Biochemist: The target is the anti-anti-sigma regulatory factor (antagonist of anti-sigma factor) from Cyanobacteriota: MGVNPCILADSQDTHRSREEICMNVVIQPQGNLDLKASAMLQQNIARLAWEKYNRWFIDLGEVTTVSHSGLIALITANQLAKKTGRRLSLCNLKGSVMYLLEITELDRLLDILSDDDEPMGVVDKIVF

The starting binder is a nanobody, numbered sequentially along its chain: EVQLVESGGGLVQAGGSLRLSCVASGITNDVFALAWYRQPPGNERDWVATILKALTDYADSVKGRFTVSRDNAKNTLYLQMNSLEPEDTATYYCWDIINFIWGQGTLVTVSS

Predicted starting complex, target first:
Amino acid sequence: MGVNPCILADSQDTHRSREEICMNVVIQPQGNLDLKASAMLQQNIARLAWEKYNRWFIDLGEVTTVSHSGLIALITANQLAKKTGRRLSLCNLKGSVMYLLEITELDRLLDILSDDDEPMGVVDKIVF
Amino acid sequence: EVQLVESGGGLVQAGGSLRLSCVASGITNDVFALAWYRQPPGNERDWVATILKALTDYADSVKGRFTVSRDNAKNTLYLQMNSLEPEDTATYYCWDIINFIWGQGTLVTVSS
């Protein structure tokens, strides 16, 4: 489907439903994605599957290292998004994290935004 | 469609060794993300080990005794289990993290 239909929904079709507006959520771990932070990420992502957010972002800007558990959590979040009809993207990756995703080839699975792409229409932000 | 078939389980004396196999078929070639879990009799499934490409990790209870490895040519995941203890008695399952697919399980019984 086309890109970002939510931005133009009210101006281009005569629909008055607010449910056509994109519901974005940004999840931002604070610090390394270790065993504990990974469990918290999985818990929050599982909760989001029952909410109306249709566009999920994980902001890794405060993450320097990702444990094995962290990689699993990212994979699981991505697959749950796909299975429930949502899109998940990672953003603000530091070089160390980007390198880790490349050597594990998870960069082929995960949607990683470039520096010029920023979340739009952010409705809620989960920090932990 | 992804299918996982475990094999290699059986009865072994404490201190012994077994090697389990998980043969994967279907669409798993781009990213290899598999795990071993085990379910002791009457209990929930517990994580044992995970392999992501070349990266491996293990539950504390099996570190140093179990080794996970992969044969890419055969699309097979192995679990080498050494120094087995009666507490290792369980049905062992292969899990495809990407596709959310379980295998049928293979029973390991460790006798005293």

Structural biologist: Every structure and binding effect we discuss is a computed prediction, with no measurement behind it.

Biochemist: What happens with D57S, in the nanobody's CDR2?

Structural biologist: The calculation is indifferent to it, so the starting design remains the current lead. Aspartate lies against the target's H68, and the smaller, neutral serine does too. Elsewhere, the binder's W47 gains contact with H68 and its L52 with the target's T104, while its T50 loses the target's I72. These shifts bring no net advantage.

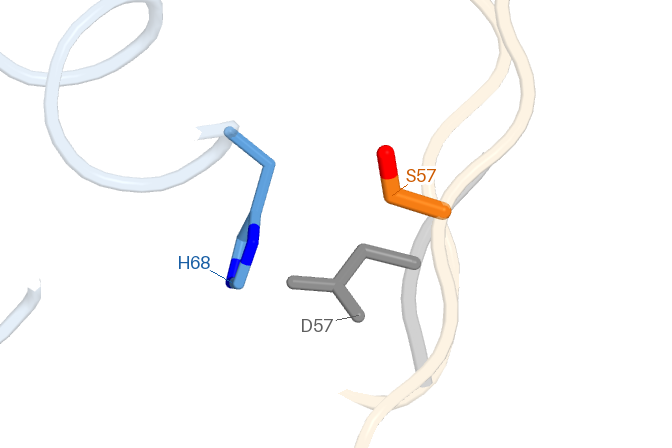
The binder's D57S swap beside the target's H68, with the old side chain in gray, the new one in orange and target residues in blue. Each close-up shows one of several predicted models, with close polar atoms joined by dashes; the text follows the consensus of the predictions, so the two can differ.

Biochemist: And next door in CDR2, T56Q?

Structural biologist: It comes out about even and is not kept. Threonine only grazes the target's H68, and glutamine, despite its longer reach, finds no lasting partner. This position seems to contribute little with either side chain.

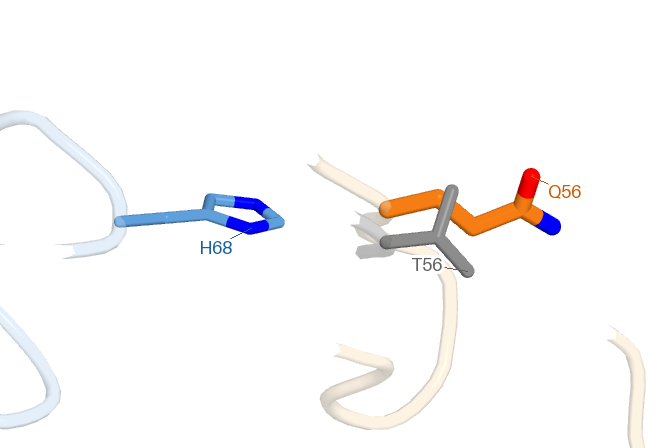
The binder's T56Q swap, shown with the target's H68.

Biochemist: How does F100Q fare, in CDR3?

Structural biologist: It is favored by the calculation and becomes the current lead. Phenylalanine rests against the target's Q79, L80 and K83, whereas glutamine just brushes T76. The candidate improves while giving up contact, so the contacts don't explain the result. A polar side chain may simply suit this spot better than a greasy ring.

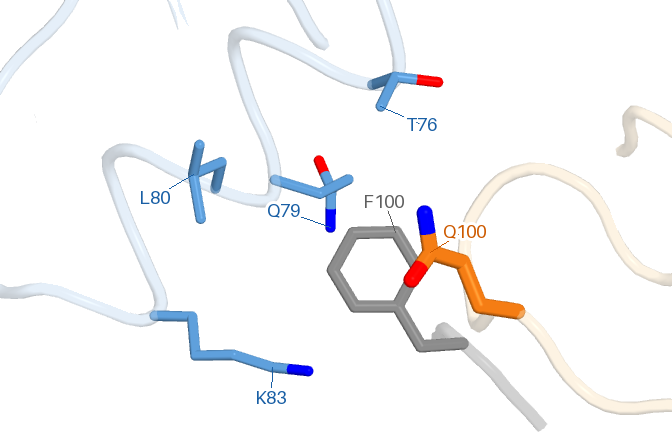
The binder's F100Q swap, with the target's T76, Q79, L80 and K83.

Biochemist: What about glutamine at another CDR3 position, I98Q?

Structural biologist: The calculation disfavors it, and I98 stays. In the current lead, isoleucine meets the target's L109, a pairing of two hydrophobic side chains. With glutamine, the complex has no reliably predicted arrangement, so I can't describe new contacts. A polar amide is plausibly a poor substitute beside that leucine.

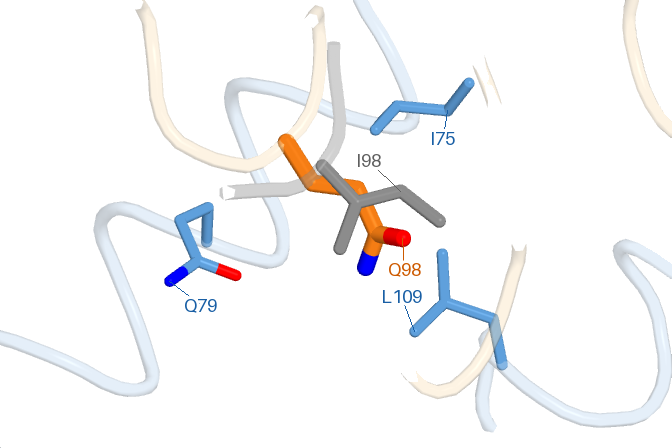
The binder's I98Q swap, with the target's I75, Q79 and L109.

Biochemist: Back in CDR2, what does K53Y do?

Structural biologist: This candidate is disfavored and set aside. Lysine forms a salt bridge with E105, in a loop of the target. Tyrosine touches the target's T104 and E105 and hydrogen bonds to the glutamate, but it has no positive charge to pair with it. The binder's I98 also loses the target's L109. I infer that a neutral hydrogen bond does not make up for the ion pair.

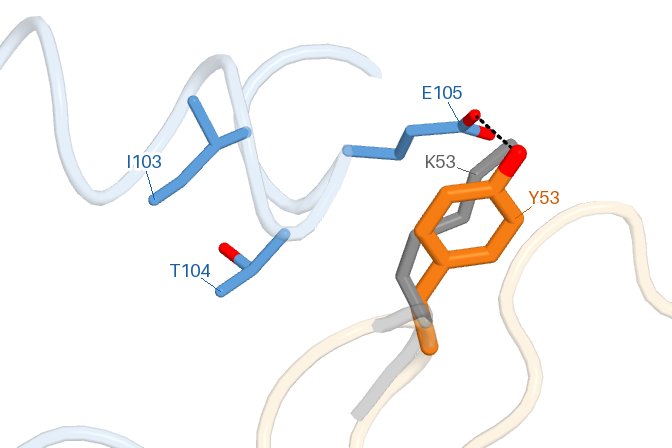
The binder's K53Y swap, with the target's I103, T104 and E105.

Biochemist: How about T50V, also in CDR2?

Structural biologist: The calculation favors it, so V50 joins Q100 in the current lead. Both threonine and valine sit against the target's H68. They are nearly the same shape, but valine has a methyl in place of the hydroxyl, which may suit a spot sheltered by the histidine ring. Meanwhile the binder's I98 trades the target's L109 for I75, so the gain need not be entirely local.

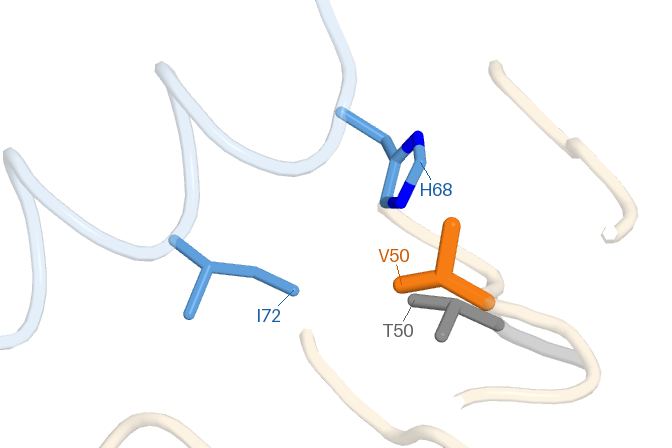
The binder's T50V swap, with the target's H68 and I72.

Biochemist: What comes of A33Y, in CDR1?

Structural biologist: It is favored by the calculation and carried forward with V50 and Q100. Alanine hardly reaches the target's I75. Tyrosine extends far enough to lay its ring against the target's L106 and hydrogen bond to the backbone of T104, though the binder's I98 loses its contact with I75. The likely benefit is that one side chain supplies both a hydrophobic surface and a polar anchor.

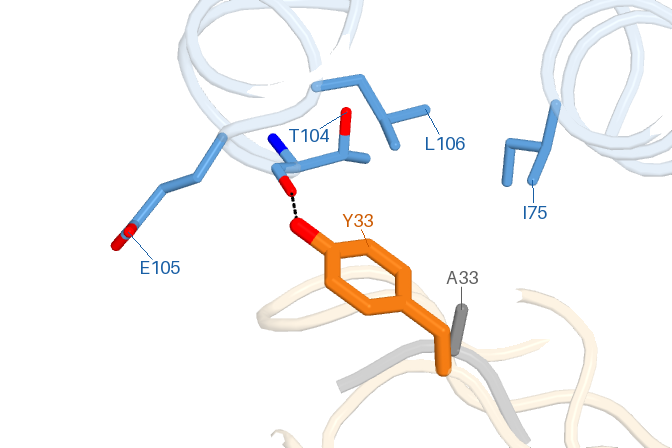
The binder's A33Y swap, with the target's I75, T104, E105 and L106.

Biochemist: And Y33F, which removes that tyrosine's hydroxyl?

Structural biologist: The calculation strongly disfavors it, so tyrosine stays. Phenylalanine still meets the target's L106, but it cannot make the hydrogen bond to the T104 backbone. Since the hydroxyl is the only chemical difference, this is good evidence that the ring alone is not enough and that the bond matters to predicted binding.

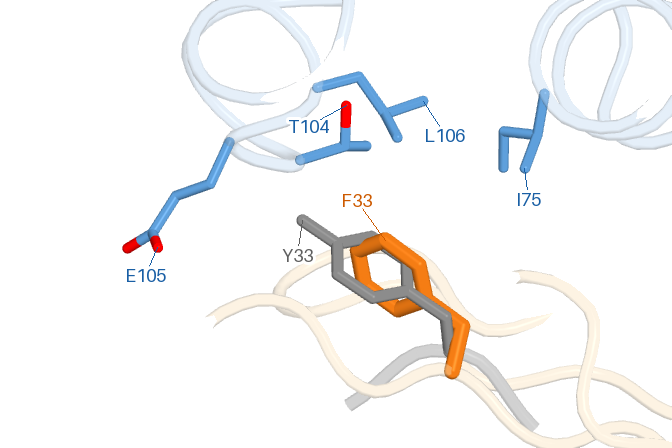
The binder's Y33F swap, with the target's I75, T104, E105 and L106.

Biochemist: Where does I98F, in CDR3, land?

Structural biologist: It is heavily disfavored, and the current lead stands. At this stage the backbone of the binder's I98 hydrogen bonds to the target's Q79. Phenylalanine reaches the target's L109, but that bond is gone. Either residue has the backbone to make it, so the bulkier ring presumably shifts the loop. Taken with the glutamine result, this suggests that position 98 needs a particular size and shape as well as hydrophobicity.

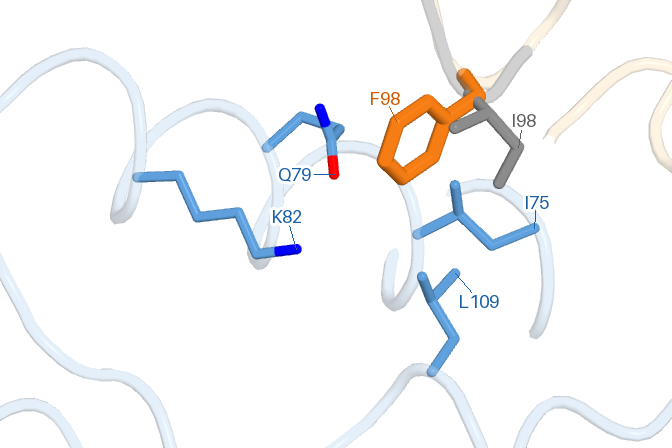
The binder's I98F swap, with the target's I75, Q79, K82 and L109.

Biochemist: What does the calculation make of Y33T?

Structural biologist: It disfavors that swap by a wide margin, and Y33 is retained. No dependable binding geometry emerges to compare with tyrosine's contacts at the target's T104 and L106. Threonine has a hydroxyl, but on a much shorter side chain with no ring, so it probably cannot span the same gap.

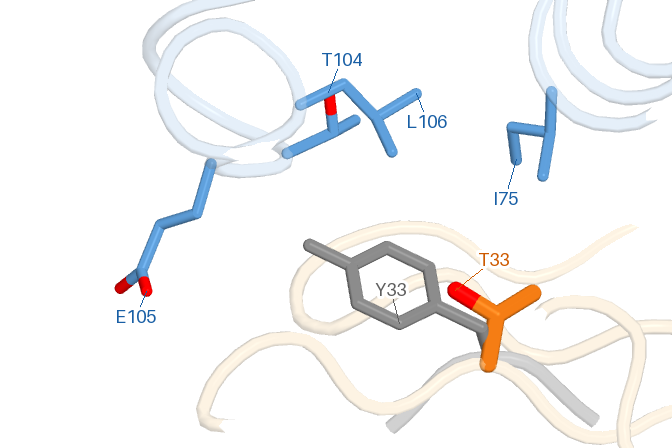
The binder's Y33T swap, with the target's I75, T104, E105 and L106.

Biochemist: How does K53R compare with the current lead?

Structural biologist: It is neither favored nor disfavored, so lysine stays. Arginine reproduces what lysine does here, lying along the target's T104 and E105 and forming the salt bridge with E105. Since tyrosine falls short at this position, the useful feature appears to be a positive charge on a long, flexible arm.

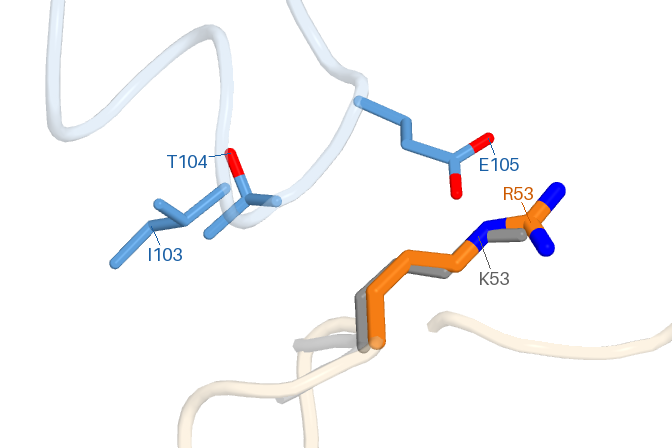
The binder's K53R swap, with the target's I103, T104 and E105.

Biochemist: What is the result for V50P?

Structural biologist: The calculation comes down strongly against it, and valine stays. Proline has no stable contact with the target, where valine touches H68, and the changes spread. The binder's Y33 moves its hydrogen bond from the target's T104 backbone to that of E105, the binder's K53 loses T104, and its D57 loses a hydrogen bond to H68. New contacts, from the binder's A54 to the target's I103 and from its I98 to Q79, don't compensate. Proline restricts the backbone and lacks an amide hydrogen, so it may distort the base of CDR2.

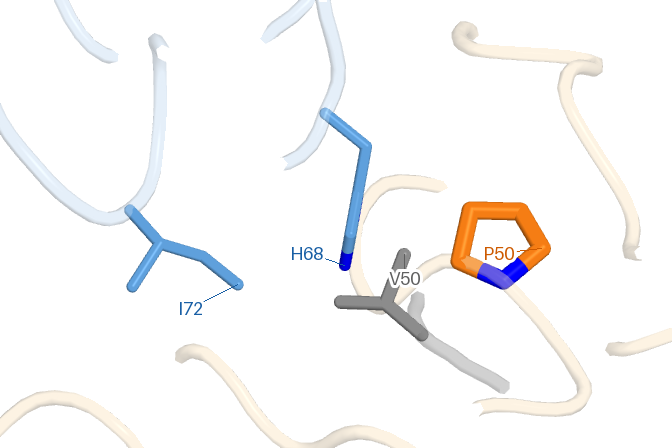
The binder's V50P swap, with the target's H68 and I72.

Biochemist: And D57T, in CDR2?

Structural biologist: The calculation sees about no difference, so it is not adopted. In the current lead, aspartate both touches the target's H68 and hydrogen bonds to it. Threonine keeps the contact without the bond, and the binder's V50 picks up the target's I72. That hydrogen bond therefore looks dispensable, at least with a small polar replacement.

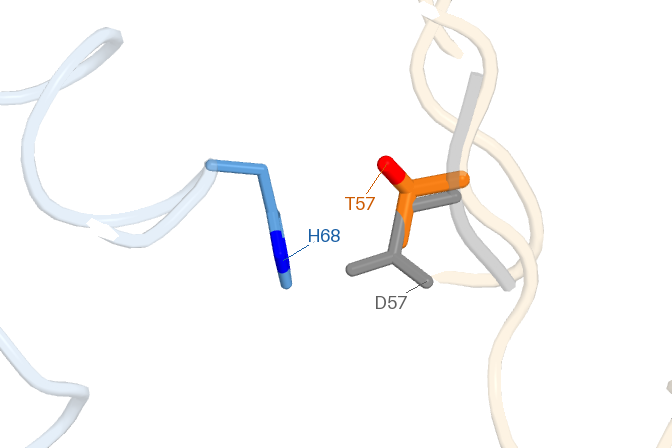
The binder's D57T swap, shown with the target's H68.

Biochemist: What about D57L at the same position?

Structural biologist: That one is strongly disfavored, and aspartate stays. Leucine also touches the target's H68 without a hydrogen bond, but the binder's V50 now loses H68 and its I98 loses the backbone bond to the target's Q79. The binder's Y33 gains the target's I75, and its A54 forms a backbone-to-backbone hydrogen bond with the target's I103. Because threonine does without the H68 bond, I suspect the trouble is leucine's greater hydrophobic bulk changing how the nanobody sits.

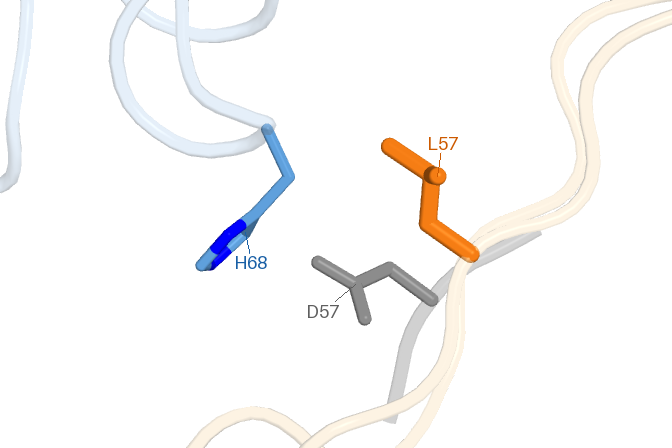
The binder's D57L swap, shown with the target's H68.

Biochemist: In CDR1, how does Y33R do?

Structural biologist: It is sharply disfavored by the calculation and dropped. The prediction settles on no trustworthy placement, so nothing can be said about what replaces tyrosine's hold on the target's T104 and L106. Arginine is long and can donate hydrogen bonds, but it is charged and flexible. The site seems to prefer a rigid, neutral ring with a hydroxyl at its tip.

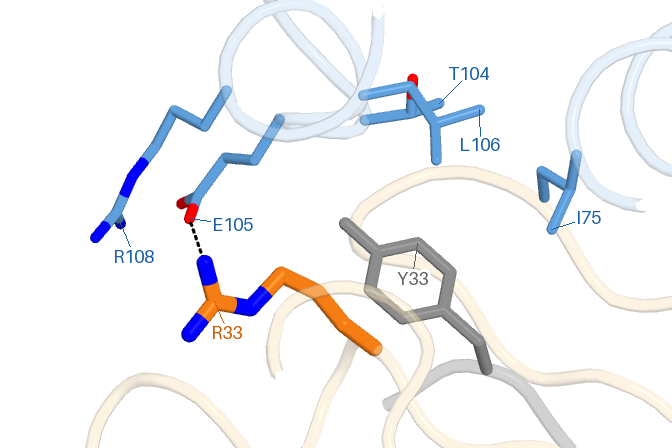
The binder's Y33R swap, with the target's I75, T104, E105, L106 and R108.

Biochemist: What happens with D57N?

Structural biologist: The calculation disfavors it, leaving the current lead as it is. Asparagine keeps both the contact and the hydrogen bond with the target's H68, so the contacts offer no explanation. Losing the negative charge cannot be the whole reason either, since neutral serine and threonine are each about level with aspartate.

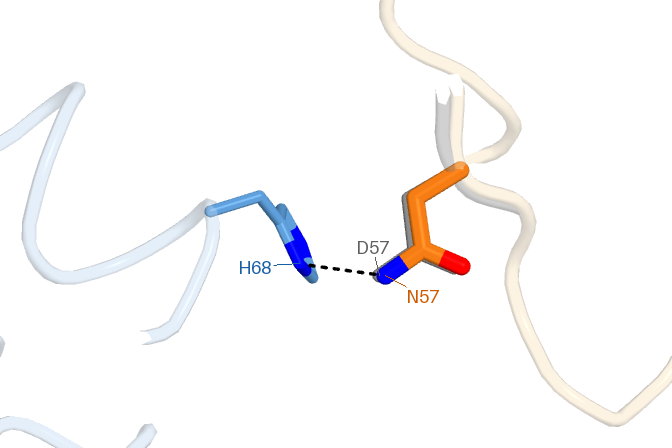
The binder's D57N swap, shown with the target's H68.

Biochemist: And V50T, which restores the starting residue there?

Structural biologist: It is disfavored, so valine is kept. Threonine makes only glancing contact with the target's H68 and I72, where valine sits steadily against H68, and the binder's D57 loses its hydrogen bond to that histidine. This agrees with the earlier forward swap: the preference for valine holds with either alanine or tyrosine at the binder's position 33.

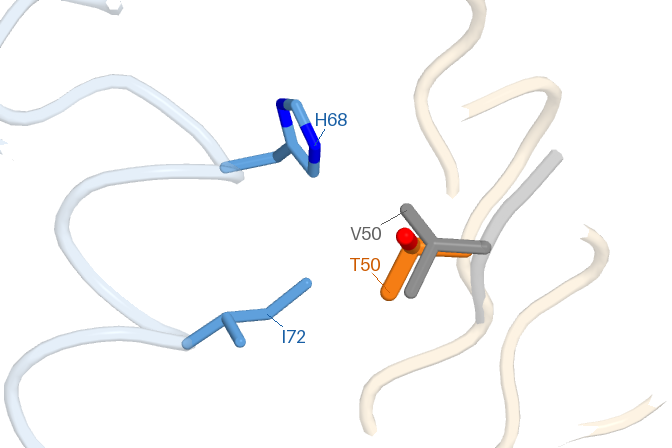
The binder's V50T swap, with the target's H68 and I72.

Biochemist: Which design is best overall?

Structural biologist: The one carrying A33Y, T50V and F100Q. The calculation favors it by a large margin over the start, and its interface is predicted with confidence. Its sequence is: EVQLVESGGGLVQAGGSLRLSCVASGITNDVFYLAWYRQPPGNERDWVAVILKALTDYADSVKGRFTVSRDNAKNTLYLQMNSLEPEDTATYYCWDIINQIWGQGTLVTVSS

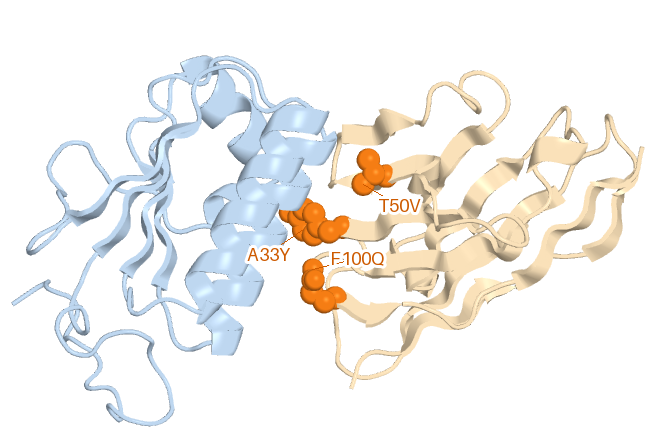
The whole final complex, with the target in pale blue, the binder in pale orange and the side chains that differ from the start as orange spheres.

Biochemist: So what does this target want from a binder?

Structural biologist: The predictions favor hydrophobic contact along its helices, supported by well-placed polar bonds. The binder's W47 and V50 meet the target's H68, and its L52 meets L71 and T104. In CDR3, W95 covers the target's I72 and T76, and I97 covers I72 and I75. Of those binder positions only 50 is varied, and there valine is preferred to threonine and, by far, to proline.

At the binder's position 33, they favor tyrosine, with its ring on the target's L106 and its hydroxyl at the T104 backbone; phenylalanine, threonine and arginine all do much worse. Position 53 does best with lysine or arginine facing the target's E105. Position 98 does best as isoleucine, with its backbone bonded to the target's Q79, rather than as glutamine or phenylalanine.

The binder's position 57 accepts aspartate, serine or threonine beside the target's H68, but the predictions argue against asparagine and especially leucine. Position 56 is indifferent between threonine and glutamine, and position 100 prefers glutamine to phenylalanine despite touching less. Above all, the predictions favor avoiding swaps that add contact while disturbing the bonds to the target's T104, E105 and Q79.